# Shaping a minibinder for an HTH marR-type domain-containing protein

The target is an HTH marR-type domain-containing protein: MHRNPDSRTERQARAAWLAYRRLHERVDAEIARDLERECGLSMPDYDVLAALTELESPDTCIRVRGLAAHLSWAHSRLSRQLGRMEQRGLIAREPCERDGRGDDVLLTKSGRETVETAAPTYNSSVRDRFTVRLTPQQLAALIEIERAIAKGQ

The starting minibinder: GREDRREDRRESFRERAEREKIFEEVEEEALEILRRFLEKFGAESEAGQAVNAFVQISLAELETLSIAGSEETFRKSLEEFRRALKEVKKGIE

Modelled complex:
Amino acid sequence: MHRNPDSRTERQARAAWLAYRRLHERVDAEIARDLERECGLSMPDYDVLAALTELESPDTCIRVRGLAAHLSWAHSRLSRQLGRMEQRGLIAREPCERDGRGDDVLLTKSGRETVETAAPTYNSSVRDRFTVRLTPQQLAALIEIERAIAKGQ
Amino acid sequence: GREDRREDRRESFRERAEREKIFEEVEEEALEILRRFLEKFGAESEAGQAVNAFVQISLAELETLSIAGSEETFRKSLEEFRRALKEVKKGIE
């Protein structure tokens, strides 16, 4: 009995897709647990704080829409997250000097100290939950896969 | 007030910019040392693969700290990495 090669390739493609989804879900959940346990931060908390540190500039304001674009989040999702973080004192919403009515986001001193403390924990978590579990060949393959998908855009 | 926050942002940006400049210089040096190591020992050898992984992981972690870490944490990690790079460089020579 001869198997159809297209059928085998199709099963492999479905398995690869599921593996990709499971990999992301598992690793993300492990890192999120490490951040919560060690720093009291959710992964979205860390992502927002790190992004604000990266985008910070002496002469420009960080607008909620720009931050959402940088994170690839829907605006409504980010607005709710920022509301929770503002209540905890990690960020502040203040008008930009330029137009006085912006929905701008600033790191507070507490937020900056929080991300500074969390960054080494994030590094260790990524190393422990992802990087050291993979061979150099597997890491290179993931980079090539991401490039292949991005190029098809 | 607002002026205080603006001066705080300016100081933080300057500090981060300096860390990022230092990181870029170390990255350039580290990748050159890595290239020479792989040329001598082979990219596919056990030693080549181990050193390549160490350098790439260390640079990724150091980059994170250059952006989001404290001055003290960045400096300590940088010193540890430079010490390890010296050992890699000795292996080439």
């Amino acid at each position: 009995m001869h198997r159809n090669p297209d059928s085998r390739t199709e099963r492999q493609a479905r398995a690869a897709w599921l593996a990709y989804r499971r990999l992301h879900e598992r690793v993300d959940a492990e890192i999120a647990r490490d951040l919560e346990r060690e720093c009291g931060l959710s992964m979205p908390d860390y992502d927002v704080l790190a992004a604000l540190t990266e985008l910070e500039s002496p002469d420009t304001c960080i607008r909620v829409r720009g931050l959402a674009a940088h994170l690839s989040w829907a605006h409504s999702r980010l607005s709710r997250q920022l509301g929770r973080m503002e209540q905890r004192g990690l960020i502040a919403r203040e008008p930009c000097e330029r137009d006085g009515r912006g929905d701008d986001v600033l790191l507070t001193k507490s937020g900056r100290e929080t991300v500074e403390t969390a960054a080494p924990t994030y590094n260790s978590s990524v190393r422990d939950r992802f990087t050291v579990r993979l061979t150099p060949q597997q890491l290179a393959a993931l980079i090539e896969i991401e490039r292949a998908i991005a190029k098809g855009q | 007030g607002r002026e205080d926050r603006r001066e705080d942002r300016r100081e933080s940006f300057r500090e981060r910019a300096e860390r990022e400049k230092i990181f870029e210089e170390v990255e350039e040096e580290a990748l050159e040392i890595l290239r020479r190591f792989l040329e001598k020992f082979g990219a596919e050898s056990e030693a080549g693969q181990a050193v390549n992984a160490f350098v790439q992981i260390s640079l990724a972690e150091l980059e994170t700290l250059s952006i989001a870490g404290s001055e003290e944490t960045f400096r300590k990690s940088l010193e540890e990495f430079r010490r390890a790079l010296k050992e890699v460089k000795k292996g080439i020579e």

Every structure and every change in binding described here is predicted, not measured.

## The two contact helices

Round 1 tries R9H/S12E/L65Y. On the binder's first helix, R9 rests against target E56 and L106, and S12 against target R112. On its second, L65 covers target A119 and P120. Set against the target, the variant shows a large predicted loss in affinity. No reliable bound pose emerges, so the damage cannot be traced to one mutation, and the starting design stays.

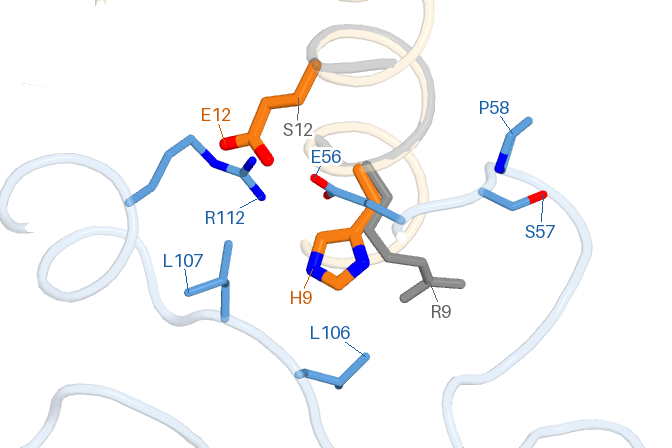
R9H/S12E overlaid on the earlier pose near target E56, L106 and R112, with old side chains gray, new ones orange and target residues blue. These views use one predicted model apiece and draw its polar contacts as dashes; the text goes by what most predictions agree on, which may be fewer bonds.

Round 2 makes I67Y on the second helix, where the isoleucine touches target T53 and E54. This variant is expected to bind about as well as the running best. The tyrosine keeps the E54 contact, suggesting there is room for a ring, but it is not adopted.

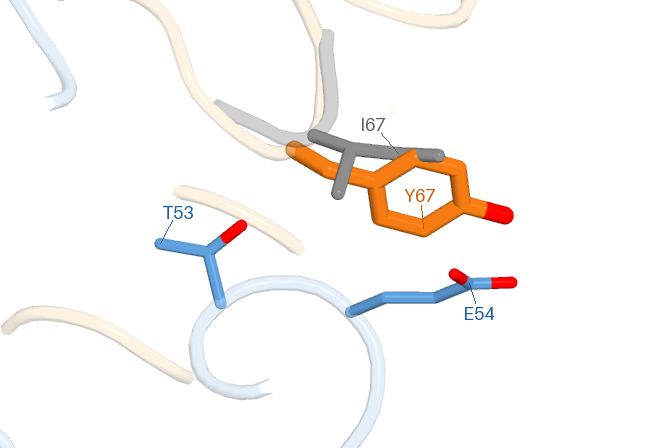
I67Y beside target T53 and E54.

Round 3 brings E20R to a first-helix position with no lasting target contact. Predicted binding improves, and this becomes the running best. The arginine hydrogen-bonds to the backbone of target E54, while binder R16 trades a backbone hydrogen bond with target E56 for a salt bridge. Replacing a negative charge with a positive one plausibly suits this acidic stretch.

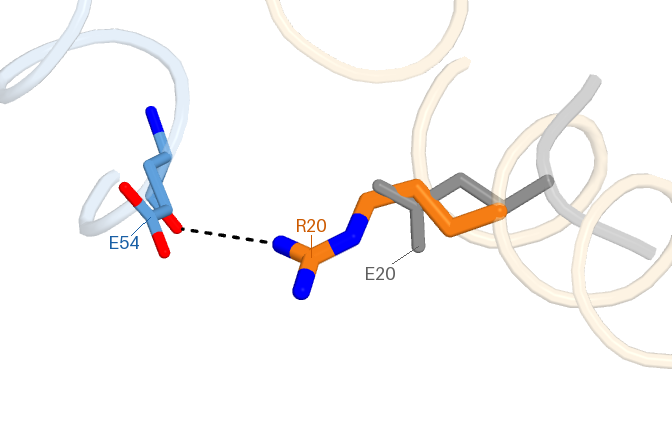
E20R with target E54.

## Facing the target's loops and helices

Round 4 combines R2K/R9Y/L65S. Binder R2 leans on target E97, R9 currently has no steady partner, and L65 lies over target A119 and P120. With these mutations installed, the binder is predicted to be far inferior, and they are dropped. The complex has no dependable pose. Losing leucine's nonpolar surface may contribute, though that change is not isolated.

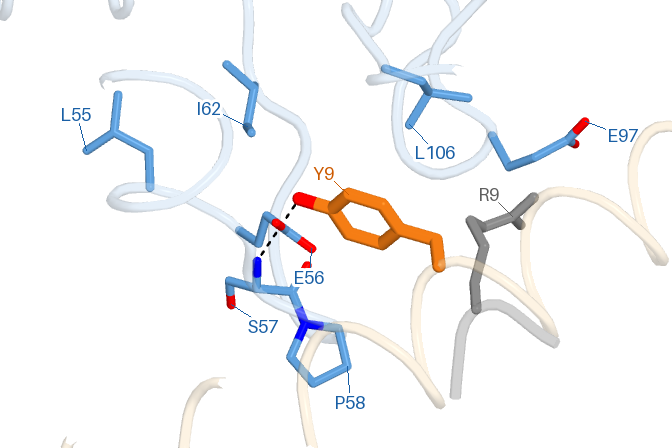
R9Y among target E56, P58, E97 and L106.

Round 5 tests R2P/R16M/E61A. Binder R2 touches target E97, and R16 pairs with target E56 close to the like-charged R112. Binder E61 contacts target N123 and forms a salt bridge with R127. The computed result is a large loss in affinity, with no trustworthy pose, so the running best stands. Removing charge pairs from both helices is a possible cause, as is putting proline into a helix.

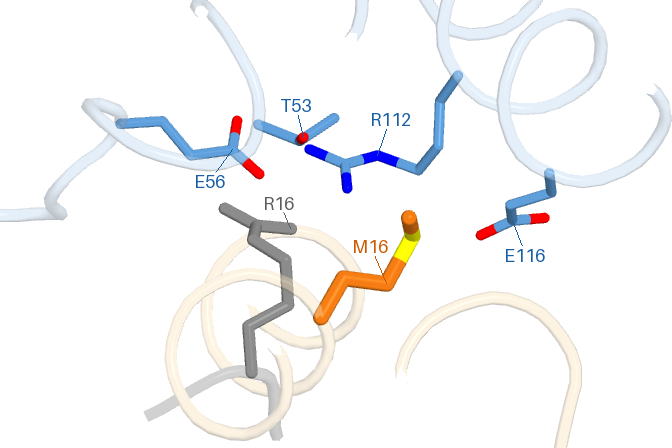
R16M near target T53, E56, R112 and E116.

Round 6 introduces S12N/F13Y/I67Y. Binder S12 grazes target R112, F13 lies along the target's E56, S57 and P58 loop, and I67 meets target T53 and E54. The variant is expected to bind more tightly than the running best, and takes its place.

Binder N12 now sits against target R112, Y13 against S57 and P58, and Y67 against T53 and E54. Binder R9 also regains target L106. Somewhat larger side chains may fill the interface better, but no single mutation can claim the gain, and I67Y alone made little difference earlier.

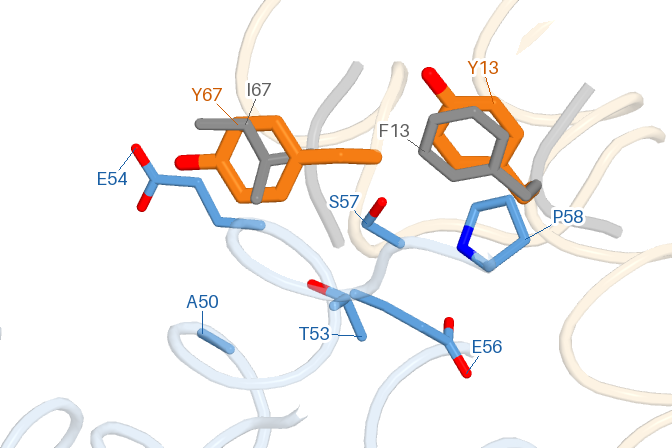
F13Y/I67Y with target T53, E54, E56, S57 and P58.

Round 7 changes only the leucine over target A119 and P120, with L65R. Modelled binding worsens sharply, no convincing pose remains, and the leucine stays. Alanine and proline offer a small nonpolar surface that probably cannot compensate for burying a charge. A need for a moderately sized hydrophobic residue would also fit the losses in the rounds containing bulky tyrosine and small, polar serine here.

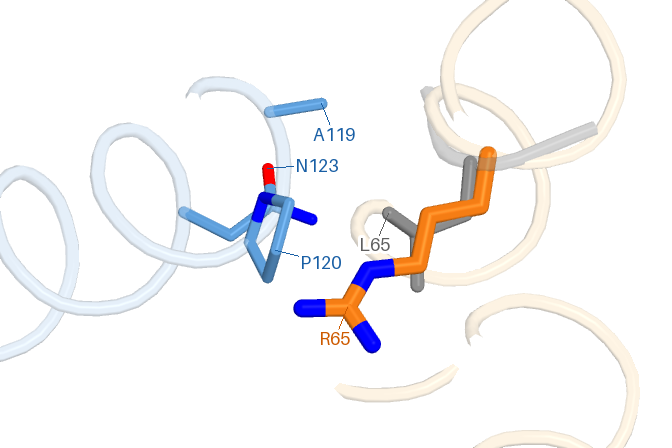
L65R overlaid on the earlier pose beside target A119, P120 and N123.

## Around the target's strands

Round 8 makes R9V/R16K/E61L. Binder R9 now forms a salt bridge with target D104 and touches E56 and L106. Binder R16 hydrogen-bonds to the target backbone at T53 and E56, while E61 engages target N123 and R127. With this set installed, the design is predicted to be an inferior binder, and it is set aside.

The valine only brushes its neighbours. The lysine keeps the bond to target T53 and pairs with E56, and the leucine still holds target N123. The salt bridges to target D104 and R127 are gone, a likely reason for the decline, although their contributions cannot be separated.

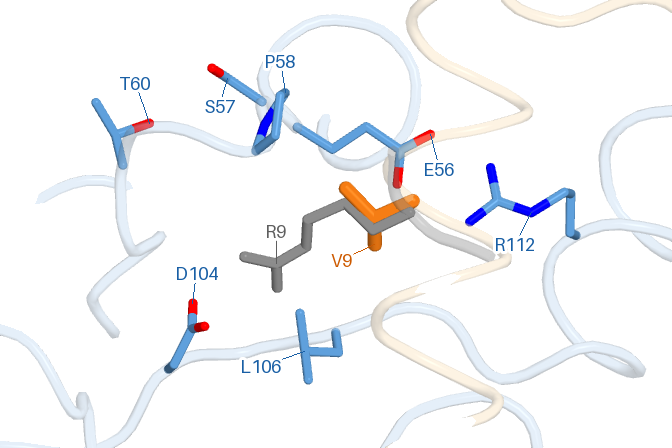
R9V near target E56, P58, D104, L106 and R112.

Round 9 tries R2K near the binder's tip, where the arginine rests on target E94. The prediction is essentially no change in affinity, and R2 stays. The lysine only skims target E94 and P95, which suggests that close packing here matters little, at least while the positive charge remains.

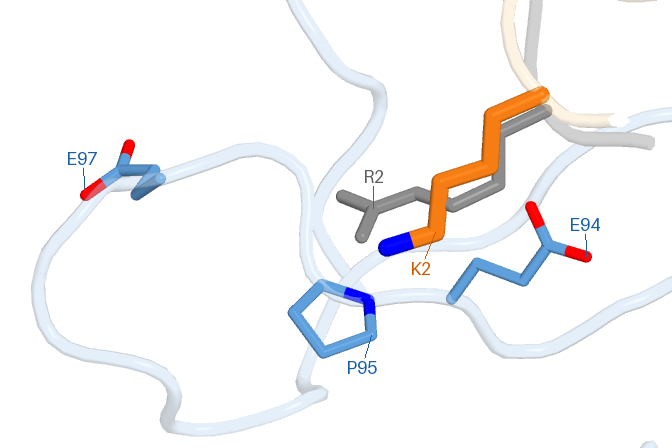
R2K with target E94, P95 and E97.

## The contact face and its margins

Round 10 makes E27R farther along the first helix, where the glutamate has no regular target partner. The variant is expected to match the running best and is not kept. The arginine finds no partner either, probably because it lies too far away.

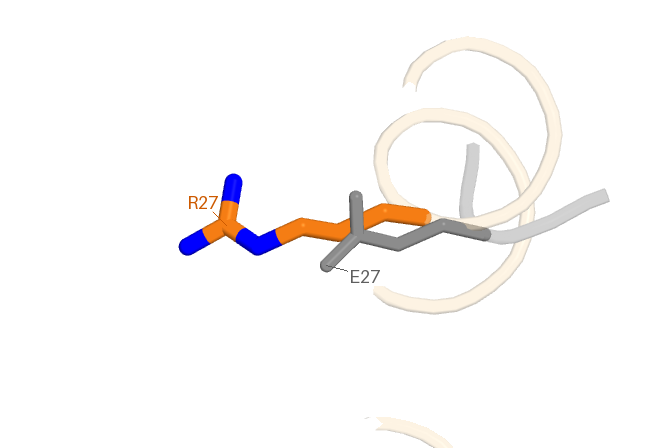
E27R, with no target residue close enough to draw.

Round 11 combines R9N/N12Q/E61N. Binder R9 contacts target E56, D104 and L106, N12 touches target R112, and E61 holds target N123 and R127. Predicted binding worsens greatly, leaving no credible pose, and the set is discarded. As in round 8, binder positions 9 and 61 both lose their charge, which again points toward their salt bridges without isolating either.

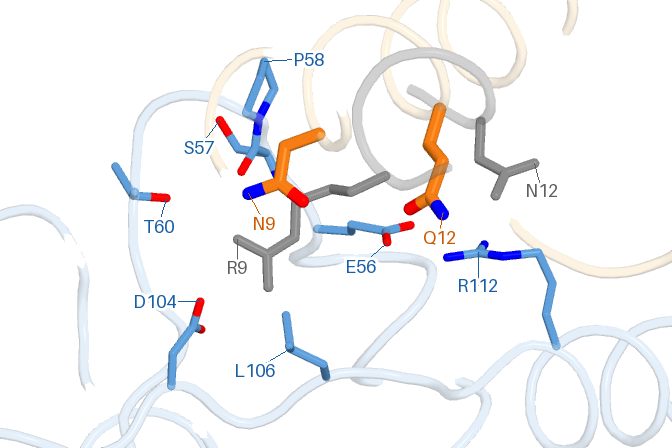
R9N/N12Q overlaid on the earlier pose near target E56, D104, L106 and R112.

Round 12 tests N52S, at a second-helix position that makes no sustained contact. With serine installed, the binder is predicted to be roughly equivalent. The serine also stays clear of the target, presumably why little changes, and N52 is retained.

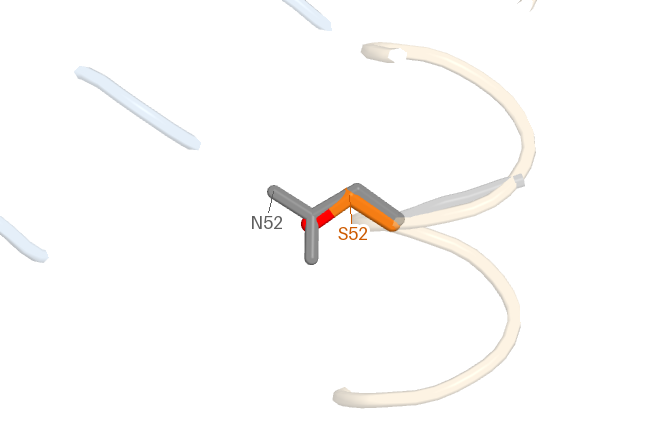
N52S with the old binder overlaid on the new pose and no target residue near enough to show.

Round 13 applies R14K/E27R/E63D to binder residues that all lack steady target contacts. The variant shows a computed gain in affinity and becomes the running best. None of the new side chains engages the target, and packing is lost between binder R16 and target E56, and between binder T73 and target P120. The contacts do not explain this gain.

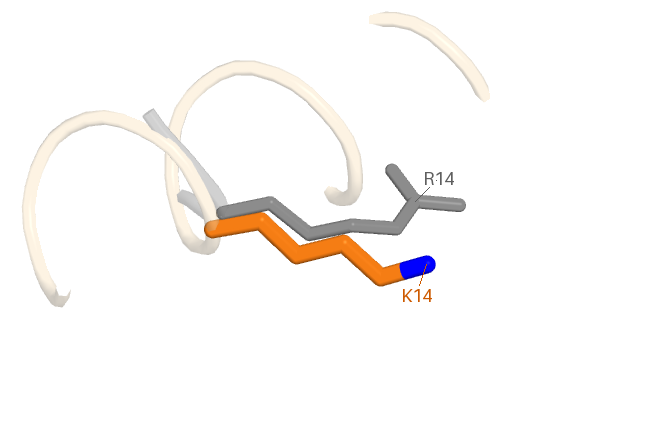
R14K, with no target residue within drawing range.

## Hydrogen bonds across the interface

Round 14 tries Q49H/T64L/S70N. Binder Q49 touches target P136 and hydrogen-bonds to Q137, T64 hydrogen-bonds to target N123, and S70 sits in a loop against target E116. The variant is expected to bind about as tightly as the running best, which stays.

The histidine rests on target Q137, the leucine on A119 and Y122, and the asparagine on E116, while binder A53 picks up target P136. New packing may offset the lost hydrogen bonds.

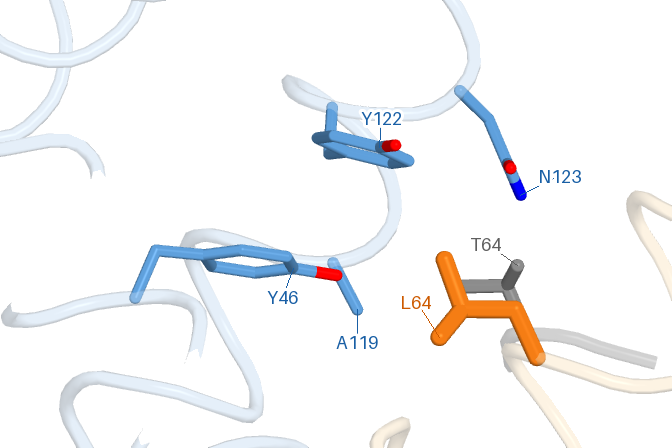
T64L among target Y46, A119, Y122 and N123.

Round 15 makes R16Y, replacing an arginine that now hydrogen-bonds to the target backbone at T53, E54 and E56. Predicted binding worsens, so R16 stays. The tyrosine instead lies against target R112 and hydrogen-bonds to it. Arginine can donate hydrogen bonds to the backbone carbonyls exposed where a helix ends, and the new contact is probably a poor substitute.

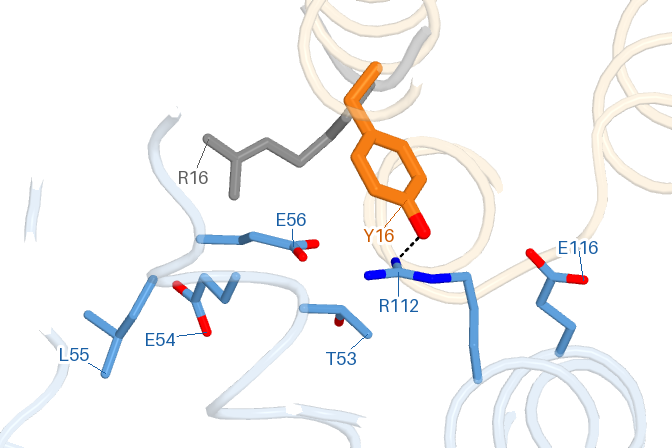
R16Y with target T53, E54, E56 and R112.

## The whole interface

The best design comes from round 13 and carries S12N/F13Y/R14K/E20R/E27R/E63D/I67Y. It is predicted to bind far better than the start, with a confidently modelled interface.

Its sequence: GREDRREDRRENYKERAERRKIFEEVREEALEILRRFLEKFGAESEAGQAVNAFVQISLAELDTLSYAGSEETFRKSLEEFRRALKEVKKGIE

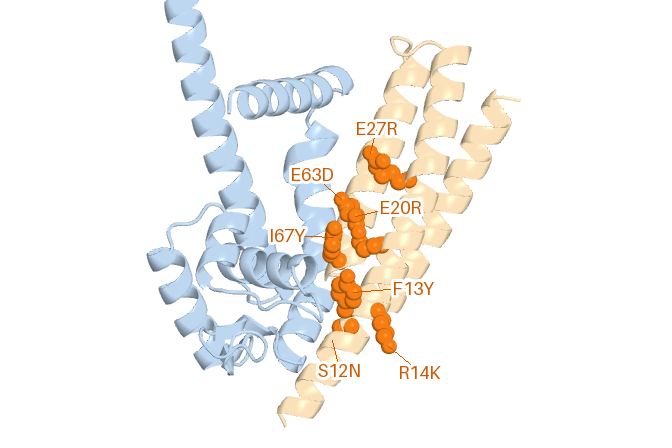
The final complex, with the target pale blue, the binder pale orange and side chains that differ from the start as orange spheres.

On the binder's first helix, the predictions favor long, positive side chains facing the target's acidic residues and exposed backbone. Binder R5, R6 and R9 pair with target E94, E97 and D104, respectively, and R16 bonds to the backbone around target E54. Arginine at binder position 20 also helps, although its direct contact does not persist in the final model.

On the second helix, they favor leucine at 65 over target A119 and P120, and glutamate at 61 against target N123 and R127. The evidence for binder positions 9 and 61 comes only from combined mutations. The same is true of the benefit of N12, Y13 and Y67, which pack against target R112 and the stretch from T53 to P58.

Binder positions 2, 27 and 52 tolerate the single changes tried, and 49, 64 and 70 tolerate a joint swap. The predictions argue against putting a charge at 65, replacing R16 with tyrosine, or stripping the charges from 9 and 61 together.